# Fitting an antibody to a Moraxellaceae phospholipid transport protein

How can an antibody grip a surface where acidic and basic side chains sit among hydrophobic ones? Burying a charge costs it the water around it, so each needs a suitable partner, while the nonpolar groups need close packing. This site on the phospholipid transport system transporter-binding protein from Moraxellaceae posed both problems.

Target sequence: MSNVATLTMQNTRLHLGGVVHFDNAEKVCQDGLELLKKSPNPLIVDMQALESSSSVVIAILLRWMRAANQAQQRLCIANMPDKLRAIVRVSGLTDAFSEVD

Starting antibody Fv: VH: DVQLQESGPSLVKPSQTLSLTCSVTGDSISRGSWSWIRKFPGNRLEYMGFVLSIDFSKYNPSLKSRISITRDTSKNQYYLDLNSVTTEDTATYYCANGNMEYWGQGTLVTVSA VL: DIVLTQSPATLSVTPGNSVSLSCRASQSVSDGLHWYQQKSHESPRLLIKYATELVSGIPSRFSGSGSGTDFTLSINSVETEDFGMYFCQQSRIQPRTFGGGTKLEIK

The two are predicted to dock like this:
Amino acid sequence: MSNVATLTMQNTRLHLGGVVHFDNAEKVCQDGLELLKKSPNPLIVDMQALESSSSVVIAILLRWMRAANQAQQRLCIANMPDKLRAIVRVSGLTDAFSEVD
Amino acid sequence: DVQLQESGPSLVKPSQTLSLTCSVTGDSISRGSWSWIRKFPGNRLEYMGFVLSIDFSKYNPSLKSRISITRDTSKNQYYLDLNSVTTEDTATYYCANGNMEYWGQGTLVTVSA
Amino acid sequence: DIVLTQSPATLSVTPGNSVSLSCRASQSVSDGLHWYQQKSHESPRLLIKYATELVSGIPSRFSGSGSGTDFTLSINSVETEDFGMYFCQQSRIQPRTFGGGTKLEIK
């Protein structure tokens, strides 16, 4: 299993890919916070390449959303995996994340 | 078991601020999403907004300029402030968790001179 | 805002009969439609989530169907405890909105 997460700004979207778990979560989170400073509005986080779905991803997204809001920036999600969406629903966070194509 | 309880005044004068508290037991408001909903006379329900475990709130656009939802994790409470009320804000106010499965008992607030 | 239109406004039924309540959305809400019961002097009670998922502790005589814009709550063999108001609520498109309700009353 890959221990690698990727985070790249491409085509005005922040692409989150690979495997995010507790060992790399803080670095992924901090890298995303830095990229937010240069990001368009709205910032679209694209998850098509994401290979893992867990509550740690939700925690990262919440931290990014807070930072975006403080910067008057809107954060939207593209290509949310069905498994992650199910976790969002069980957690009562459906309203927190706006989904786009 | 998660339990929510609204508290606050039952009578508020026009132009004042309506302030309510939701006290939560059986779960921590440091996680998830926490909502306010109101029911007008005539059985019309309106979702007012929510606050997240992070310092983030979002409101129904119809109330955006008048509404504030905040929290105090040390007390496990969250709050509704609705500014500049009119008689049209008379309603039963409910707090609820993020998936709206657990609701408080509701508190009737009457706005009257 | 998404308008949810519930019909009929009032439904009179003899206990033991089955009924269906309609909720129609002004645009697609996918499966993001939920059903609540509210009896006099009580808080709303979630019955069905995500169109078809029966909530734990809710009697199996309740069921939900539909997706997109057309949703139905069915009650097989209505019992006297079932009388009250029923609301649909959508969570797909912010802000969350509620239908106007259907009153289920004894015939």
């Amino acid at each position: 299993m890959s221990n690698v997460a990727t985070l790249t700004m491409q085509n005005t979207r922040l692409h989150l890919g690979g495997v995010v778990h507790f060992d790399n979560a803080e670095k992924v989170c901090q890298d995303g916070l830095e990229l937010l400073k240069k990001s368009p509005n709205p910032l679209i986080v694209d998850m098509q390449a994401l290979e893992s779905s867990s509550s740690v991803v939700i925690a990262i997204l919440l931290r990014w959303m807070r930072a975006a809001n403080q910067a008057q920036q809107r954060l939207c999600i593209a290509n949310m995996p069905d498994k992650l969406r199910a976790i969002v629903r069980v957690s009562g966070l459906t309203d927190a994340f706006s989904e786009v194509d | 078991d998660v339990q929510l309880q609204e508290s606050g005044p039952s009578l508020v004068k026009p132009s004042q601020t309506l302030s309510l508290t939701c006290s939560v037991t059986g779960d921590s408001i440091s996680r998830g999403s926490w909502s306010w909903i109101r029911k007008f006379p005539g059985n019309r329900l309106e979702y007012m907004g929510f606050v997240l475990s992070i310092d983030f709130s979002k409101y129904n656009p119809s109330l955006k300029s008048r509404i504030s939802i905040t929290r105090d994790t040390s007390k496990n409470q969250y709050y509704l402030d609705l500014n500049s009320v009119t008689t049209e804000d008379t309603a039963t106010y409910y707090c609820a968790n993020g998936n709206m499965e657990y609701w408080g008992q509701g508190t009737l607030v009457t706005v009257s001179a | 805002d998404i308008v949810l239109t519930q019909s009929p406004a009032t439904l009179s039924v003899t206990p033991g009969n089955s009924v269906s309540l309609s909720c129609r959305a002004s645009q697609s809400v996918s499966d993001g439609l939920h059903w609540y019961q509210q009896k006099s002097h009580e808080s709303p009670r979630l019955l069905i989530k995500y169109a078809t998922e029966l909530v734990s502790g809710i009697p199996s005589r309740f069921s939900g169907s539909g997706s997109g814009t057309d949703f139905t709550l069915s009650i097989n063999s209505v019992e006297t405890e079932d009388f009250g108001m029923y609301f649909c609520q959508q969570s797909r498109i912010q802000p969350r909105t509620f239908g106007g309700g259907t009153k289920l009353e004894i015939k």

All structures and binding changes here were computed, not measured. HC and LC mark the antibody's heavy and light chains, each numbered sequentially. Every mutant was compared with the parent sequence, meaning the best design up to that point.

## HC Gly32→Val/Ser53→Asn

This pair was predicted to diminish binding. HC Gly32 had grazed target Ser91 and Leu93, while HC Ser53 had no consistent partner. The mutant could not be placed reliably on the target, so crowding by the branched valine remained only a possibility.

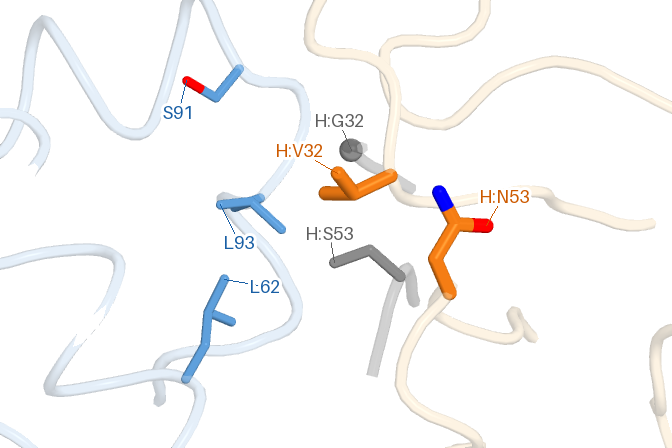
HC Gly32→Val/Ser53→Asn near target Leu62, Ser91 and Leu93, with old side chains gray, new ones orange and target residues blue. In every panel, a dashed line is a polar contact in that particular model; some don't hold up in repeat predictions, and the text doesn't count them.

## HC Gly98→Leu/LC Tyr50→Asp

Predicted binding was reduced, and no dependable complex emerged. HC Gly98 had brushed target Gly92, and LC Tyr50 had rested against target Arg89 while hydrogen-bonding to Thr94. Aspartate can pair with arginine, but it lacks the ring's reach and packing surface.

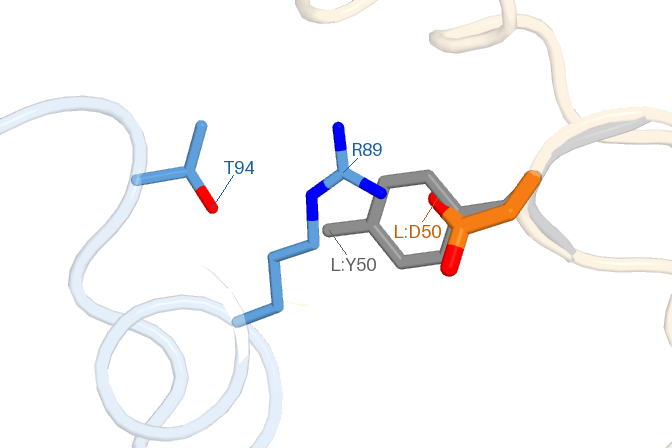
LC Tyr50→Asp overlaid on the parent's pose, with target Arg89 and Thr94.

## HC Leu52→Trp/Lys58→Asn

The predicted effect was negative. HC Leu52 had packed against target Ala96, and HC Lys58 had just reached target Ser98. Tryptophan may have been too bulky, though the mutant's position was too uncertain to tell.

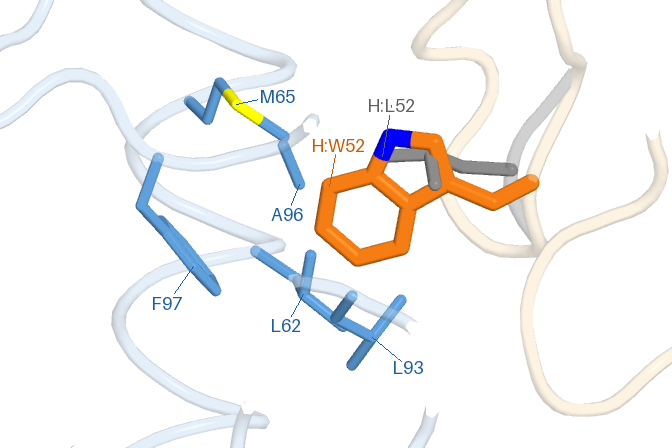
HC Leu52→Trp overlaid on the parent's pose, among target Leu62, Met65, Leu93, Ala96 and Phe97.

## HC Ser53→Gln/Lys58→Leu

These mutations were expected to reduce affinity and yielded no clear binding mode. Between them, the original residues had offered only HC Lys58's faint touch on target Ser98, so the contacts did not explain the loss.

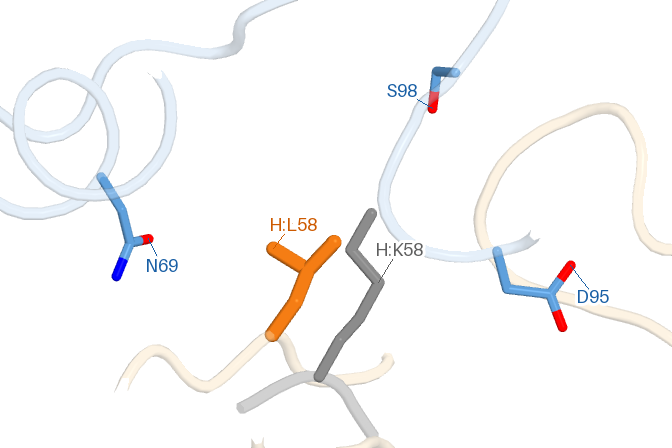
HC Lys58→Leu near target Asn69, Asp95 and Ser98.

## HC Gly32→Met/LC Asp31→His

This combination was predicted to be damaging. LC Asp31 had formed a salt bridge with target Arg89, which histidine cannot reproduce. Methionine added bulk where HC Gly32 had skimmed target Ser91 and Leu93. Without a trustworthy structure, either could have been responsible.

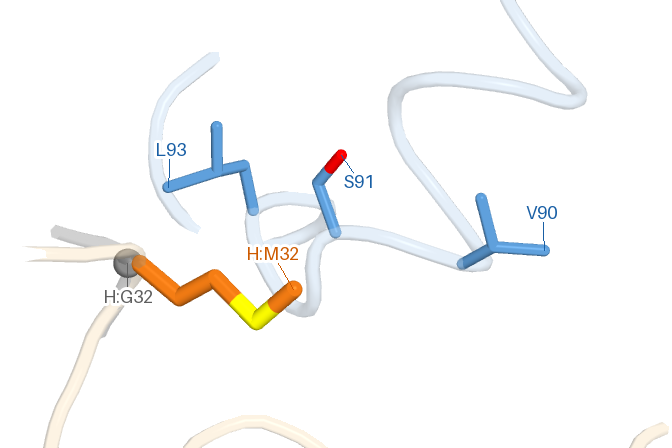
HC Gly32→Met beside target Val90, Ser91 and Leu93.

## LC Tyr50→Pro/Arg96→Leu

Predicted binding fell, leaving the new contacts unresolved. LC Arg96 had both packed against target Asp95 and formed a salt bridge with it. Leucine cannot balance that charge, and proline probably sacrificed LC Tyr50's hold on target Arg89 and Thr94.

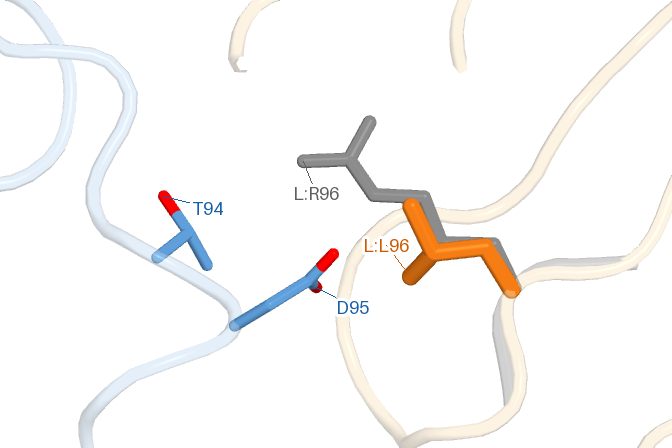
LC Arg96→Leu overlaid on the parent's pose, with target Thr94 and Asp95.

## LC Asp31→Lys/Tyr50→Phe

The mutant's predicted binding was reduced. Lysine reversed the charge facing target Arg89, and phenylalanine kept the ring but lost the hydroxyl available to target Thr94. Repulsion and a missing hydrogen bond were plausible causes, although the model settled on no convincing arrangement.

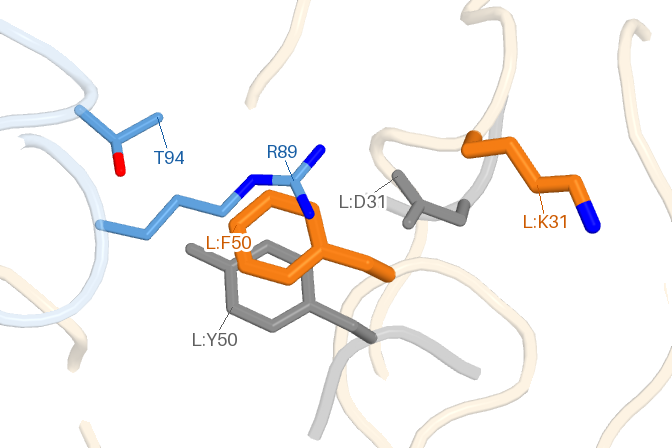
LC Asp31→Lys/Tyr50→Phe with target Arg89 and Thr94.

## HC Gly98→Thr/LC Tyr50→Gln

The predicted effect was negative, with the binding geometry in doubt. Glutamine can hydrogen-bond but offers target Arg89 no aromatic face. Threonine may also have fitted poorly beside target Gly92. The starting design remained the parent sequence.

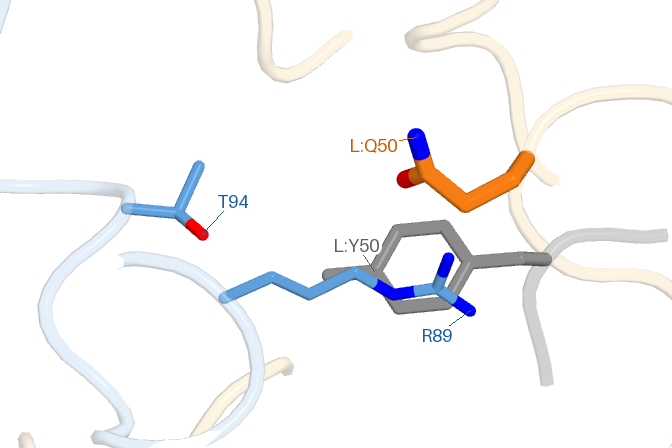
LC Tyr50→Gln with target Arg89 and Thr94.

## HC Gly32→Ser/Ile54→Glu

Predicted binding improved, and this mutant became the parent sequence. HC Ser32 lightly touched target Ser91 and Gly92, where glycine had grazed Ser91 and Leu93. HC Glu54 gave up isoleucine's packing against target Leu62 and found no lasting partner.

Elsewhere, HC Phe56 gained packing against target Ala96, while LC Arg96 lost its packing against target Asp95 but kept the salt bridge. The interface may have resettled, but neither mutation could be credited alone.

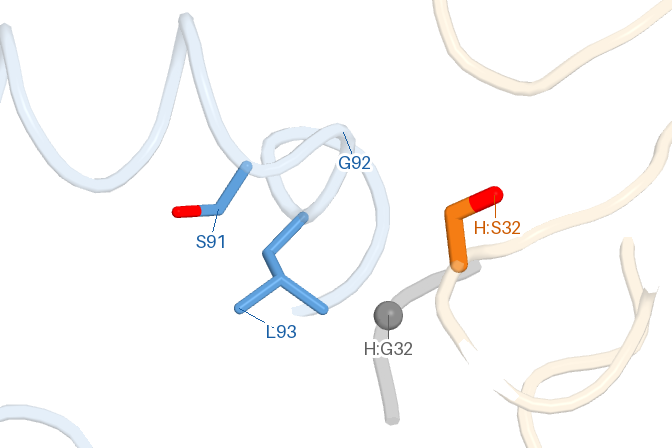
HC Gly32→Ser beside target Ser91, Gly92 and Leu93.

## HC Ser57→His/LC Gln94→Thr

This pair was predicted to diminish binding sharply, and no reliable complex formed in the model. HC Ser57 had brushed target Asn69, and LC Gln94 had hydrogen-bonded to the backbone of target Asp95. Histidine's size or threonine's branching might have disturbed those approaches.

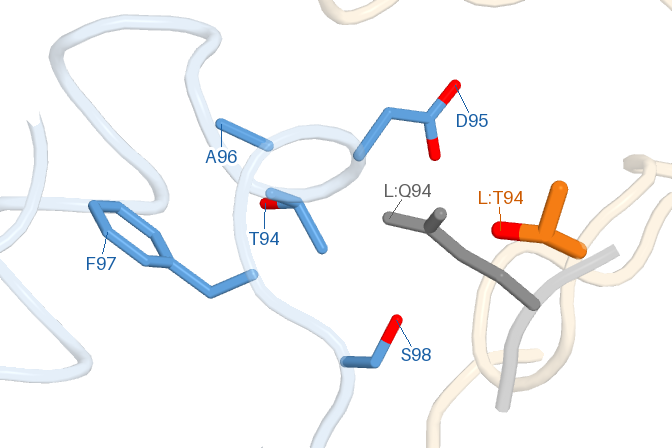
LC Gln94→Thr alongside target Thr94 through Ser98.

## HC Ser32→Pro/Gly98→Leu

The predicted effect was strongly negative. HC Ser32 had grazed target Ser91 and Gly92, and HC Gly98 had grazed target Asp95. The new contacts could not be established, but proline's rigid backbone or leucine's bulk could have hindered a close fit.

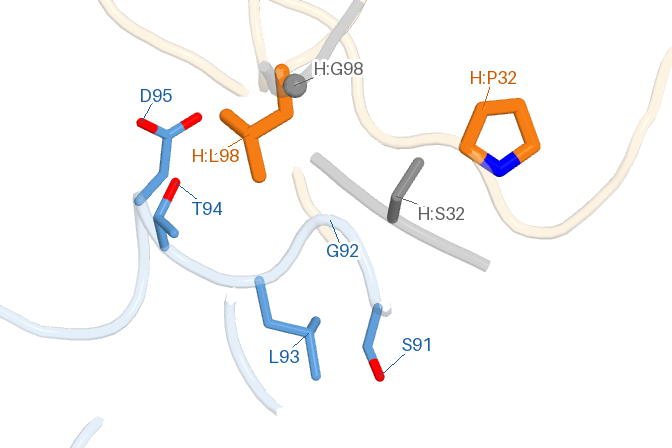
HC Ser32→Pro/Gly98→Leu overlaid on the parent's pose, with target Ser91 through Asp95.

## HC Ser57→Gln/Lys58→Met

These mutations were expected to reduce affinity greatly and left the antibody's placement uncertain. HC Ser57 and Lys58 had made only glancing contact with target Asn69 and Ala96, respectively, too little to account for so large a drop.

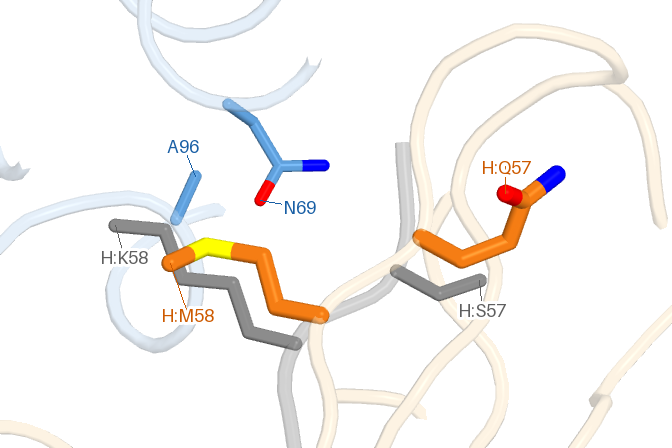
HC Ser57→Gln/Lys58→Met near target Asn69 and Ala96.

## HC Ser35→Gly/LC Asp31→Glu

This combination was predicted to be highly damaging and gave no credible bound structure. Glutamate kept the charge that had paired LC Asp31 with target Arg89, but its extra length may have spoiled the geometry. Alternatively, glycine may have loosened the chain where HC Ser35 had lightly met target Asp95.

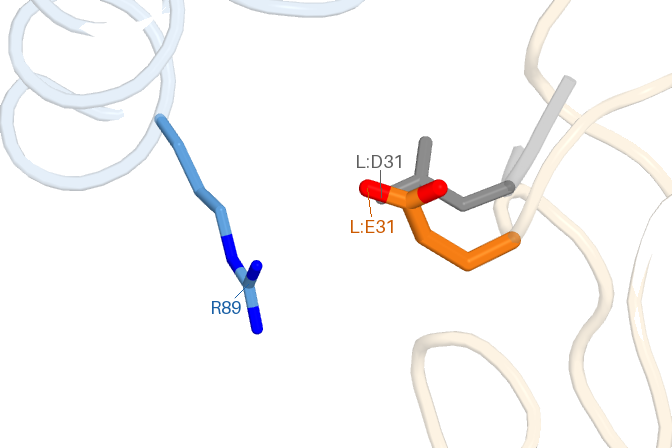
LC Asp31→Glu with target Arg89.

## HC Arg31→Lys/Gly98→Ser

The pair was predicted to boost binding substantially, and both mutations entered the parent sequence. HC Ser98 packed against target Gly92, whereas glycine had merely brushed target Asp95. HC Lys31 retained arginine's faint contact with target Leu93 and added another with Ser91.

Serine may have filled a space too tight for leucine or threonine, although all three were tested alongside other mutations.

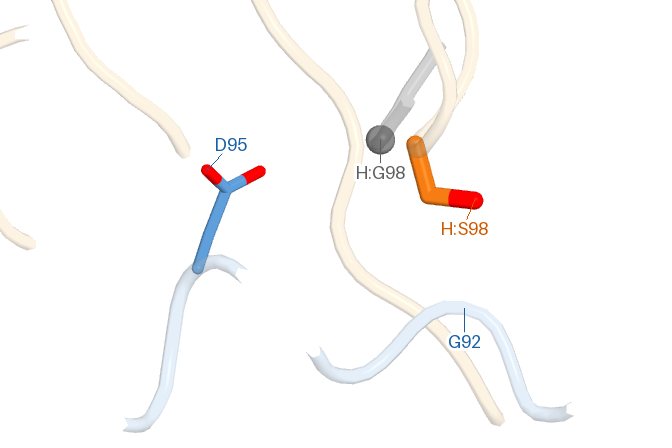
HC Gly98→Ser with target Gly92 and Asp95.

## LC Gln94→Ser/Pro95→Ile

Predicted binding was greatly improved, and both mutations were kept. In the parent sequence, LC Gln94 had hydrogen-bonded to target Ser98 and the backbone of target Asp95. LC Ser94 kept the Asp95 bond and engaged target Ser98 through its own backbone. Neither residue at LC position 95 made sustained contact.

Elsewhere, HC Ser33 gained packing against target Asp95, the HC Asp55 backbone hydrogen-bonded to target Gln70, and LC Arg92 formed a backbone-to-backbone hydrogen bond with target Glu99. A shorter side chain and the removal of proline's constraint may together have let the loop settle closer.

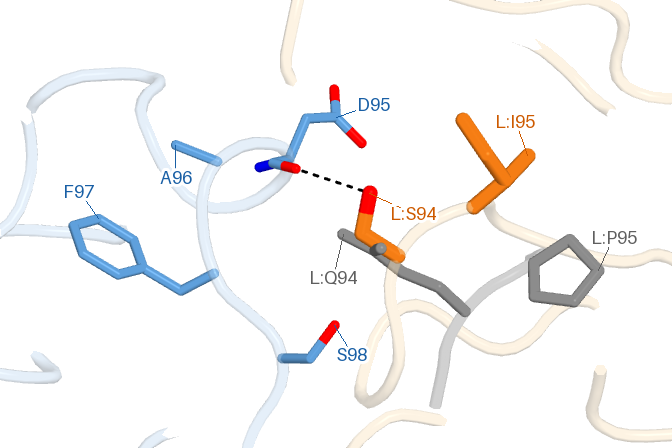
LC Gln94→Ser/Pro95→Ile alongside target Asp95 through Ser98.

## The resulting design and what the target wanted

That mutant was the best design overall, with a confidently modelled interface and far better predicted binding than the start. It carried HC Arg31→Lys/Gly32→Ser/Ile54→Glu/Gly98→Ser and LC Gln94→Ser/Pro95→Ile.

Final sequence: VH: DVQLQESGPSLVKPSQTLSLTCSVTGDSISKSSWSWIRKFPGNRLEYMGFVLSEDFSKYNPSLKSRISITRDTSKNQYYLDLNSVTTEDTATYYCANSNMEYWGQGTLVTVSA VL: DIVLTQSPATLSVTPGNSVSLSCRASQSVSDGLHWYQQKSHESPRLLIKYATELVSGIPSRFSGSGSGTDFTLSINSVETEDFGMYFCQQSRISIRTFGGGTKLEIK

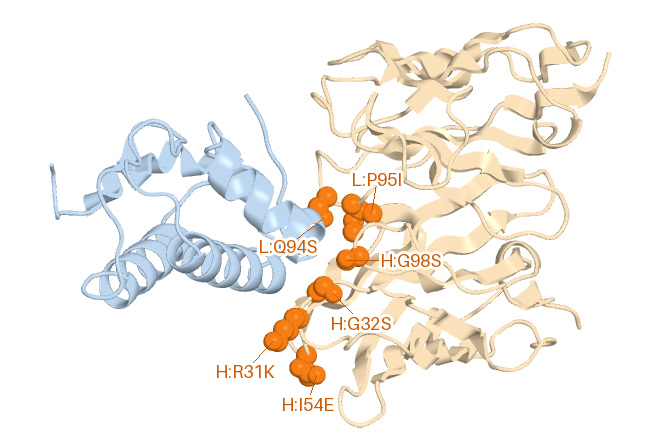
The whole final complex, with the target pale blue, the antibody pale orange and side chains that differ from the start as orange spheres.

The predictions favored complementary charges on the light chain: LC Asp31 for target Arg89, LC Arg96 for target Asp95, and LC Arg92 for target Glu99 and Asp101, despite the target's nearby Arg85. Aromatic and nonpolar groups supplied packing, with LC Tyr50 on target Arg89, HC Phe50 on target Asp95, HC Leu52 on target Leu93, and HC Phe56 across target Met65, Arg66, Asn69 and Ala96.

Where the chains drew close, the predictions favored small polar residues. Serines at HC 32, 33 and 98 met target Gly92, HC Ser33 and LC Ser94 hydrogen-bonded to target Asp95, and the HC Ser57 backbone bonded to target Asn69.

Because mutations came in pairs, rules for single positions remained inferences. Within that limit, the predictions favored keeping LC Asp31, Tyr50 and Arg96 along with HC Leu52, Ser53 and Lys58, and avoiding anything bulkier than serine at HC 32, 57 and 98.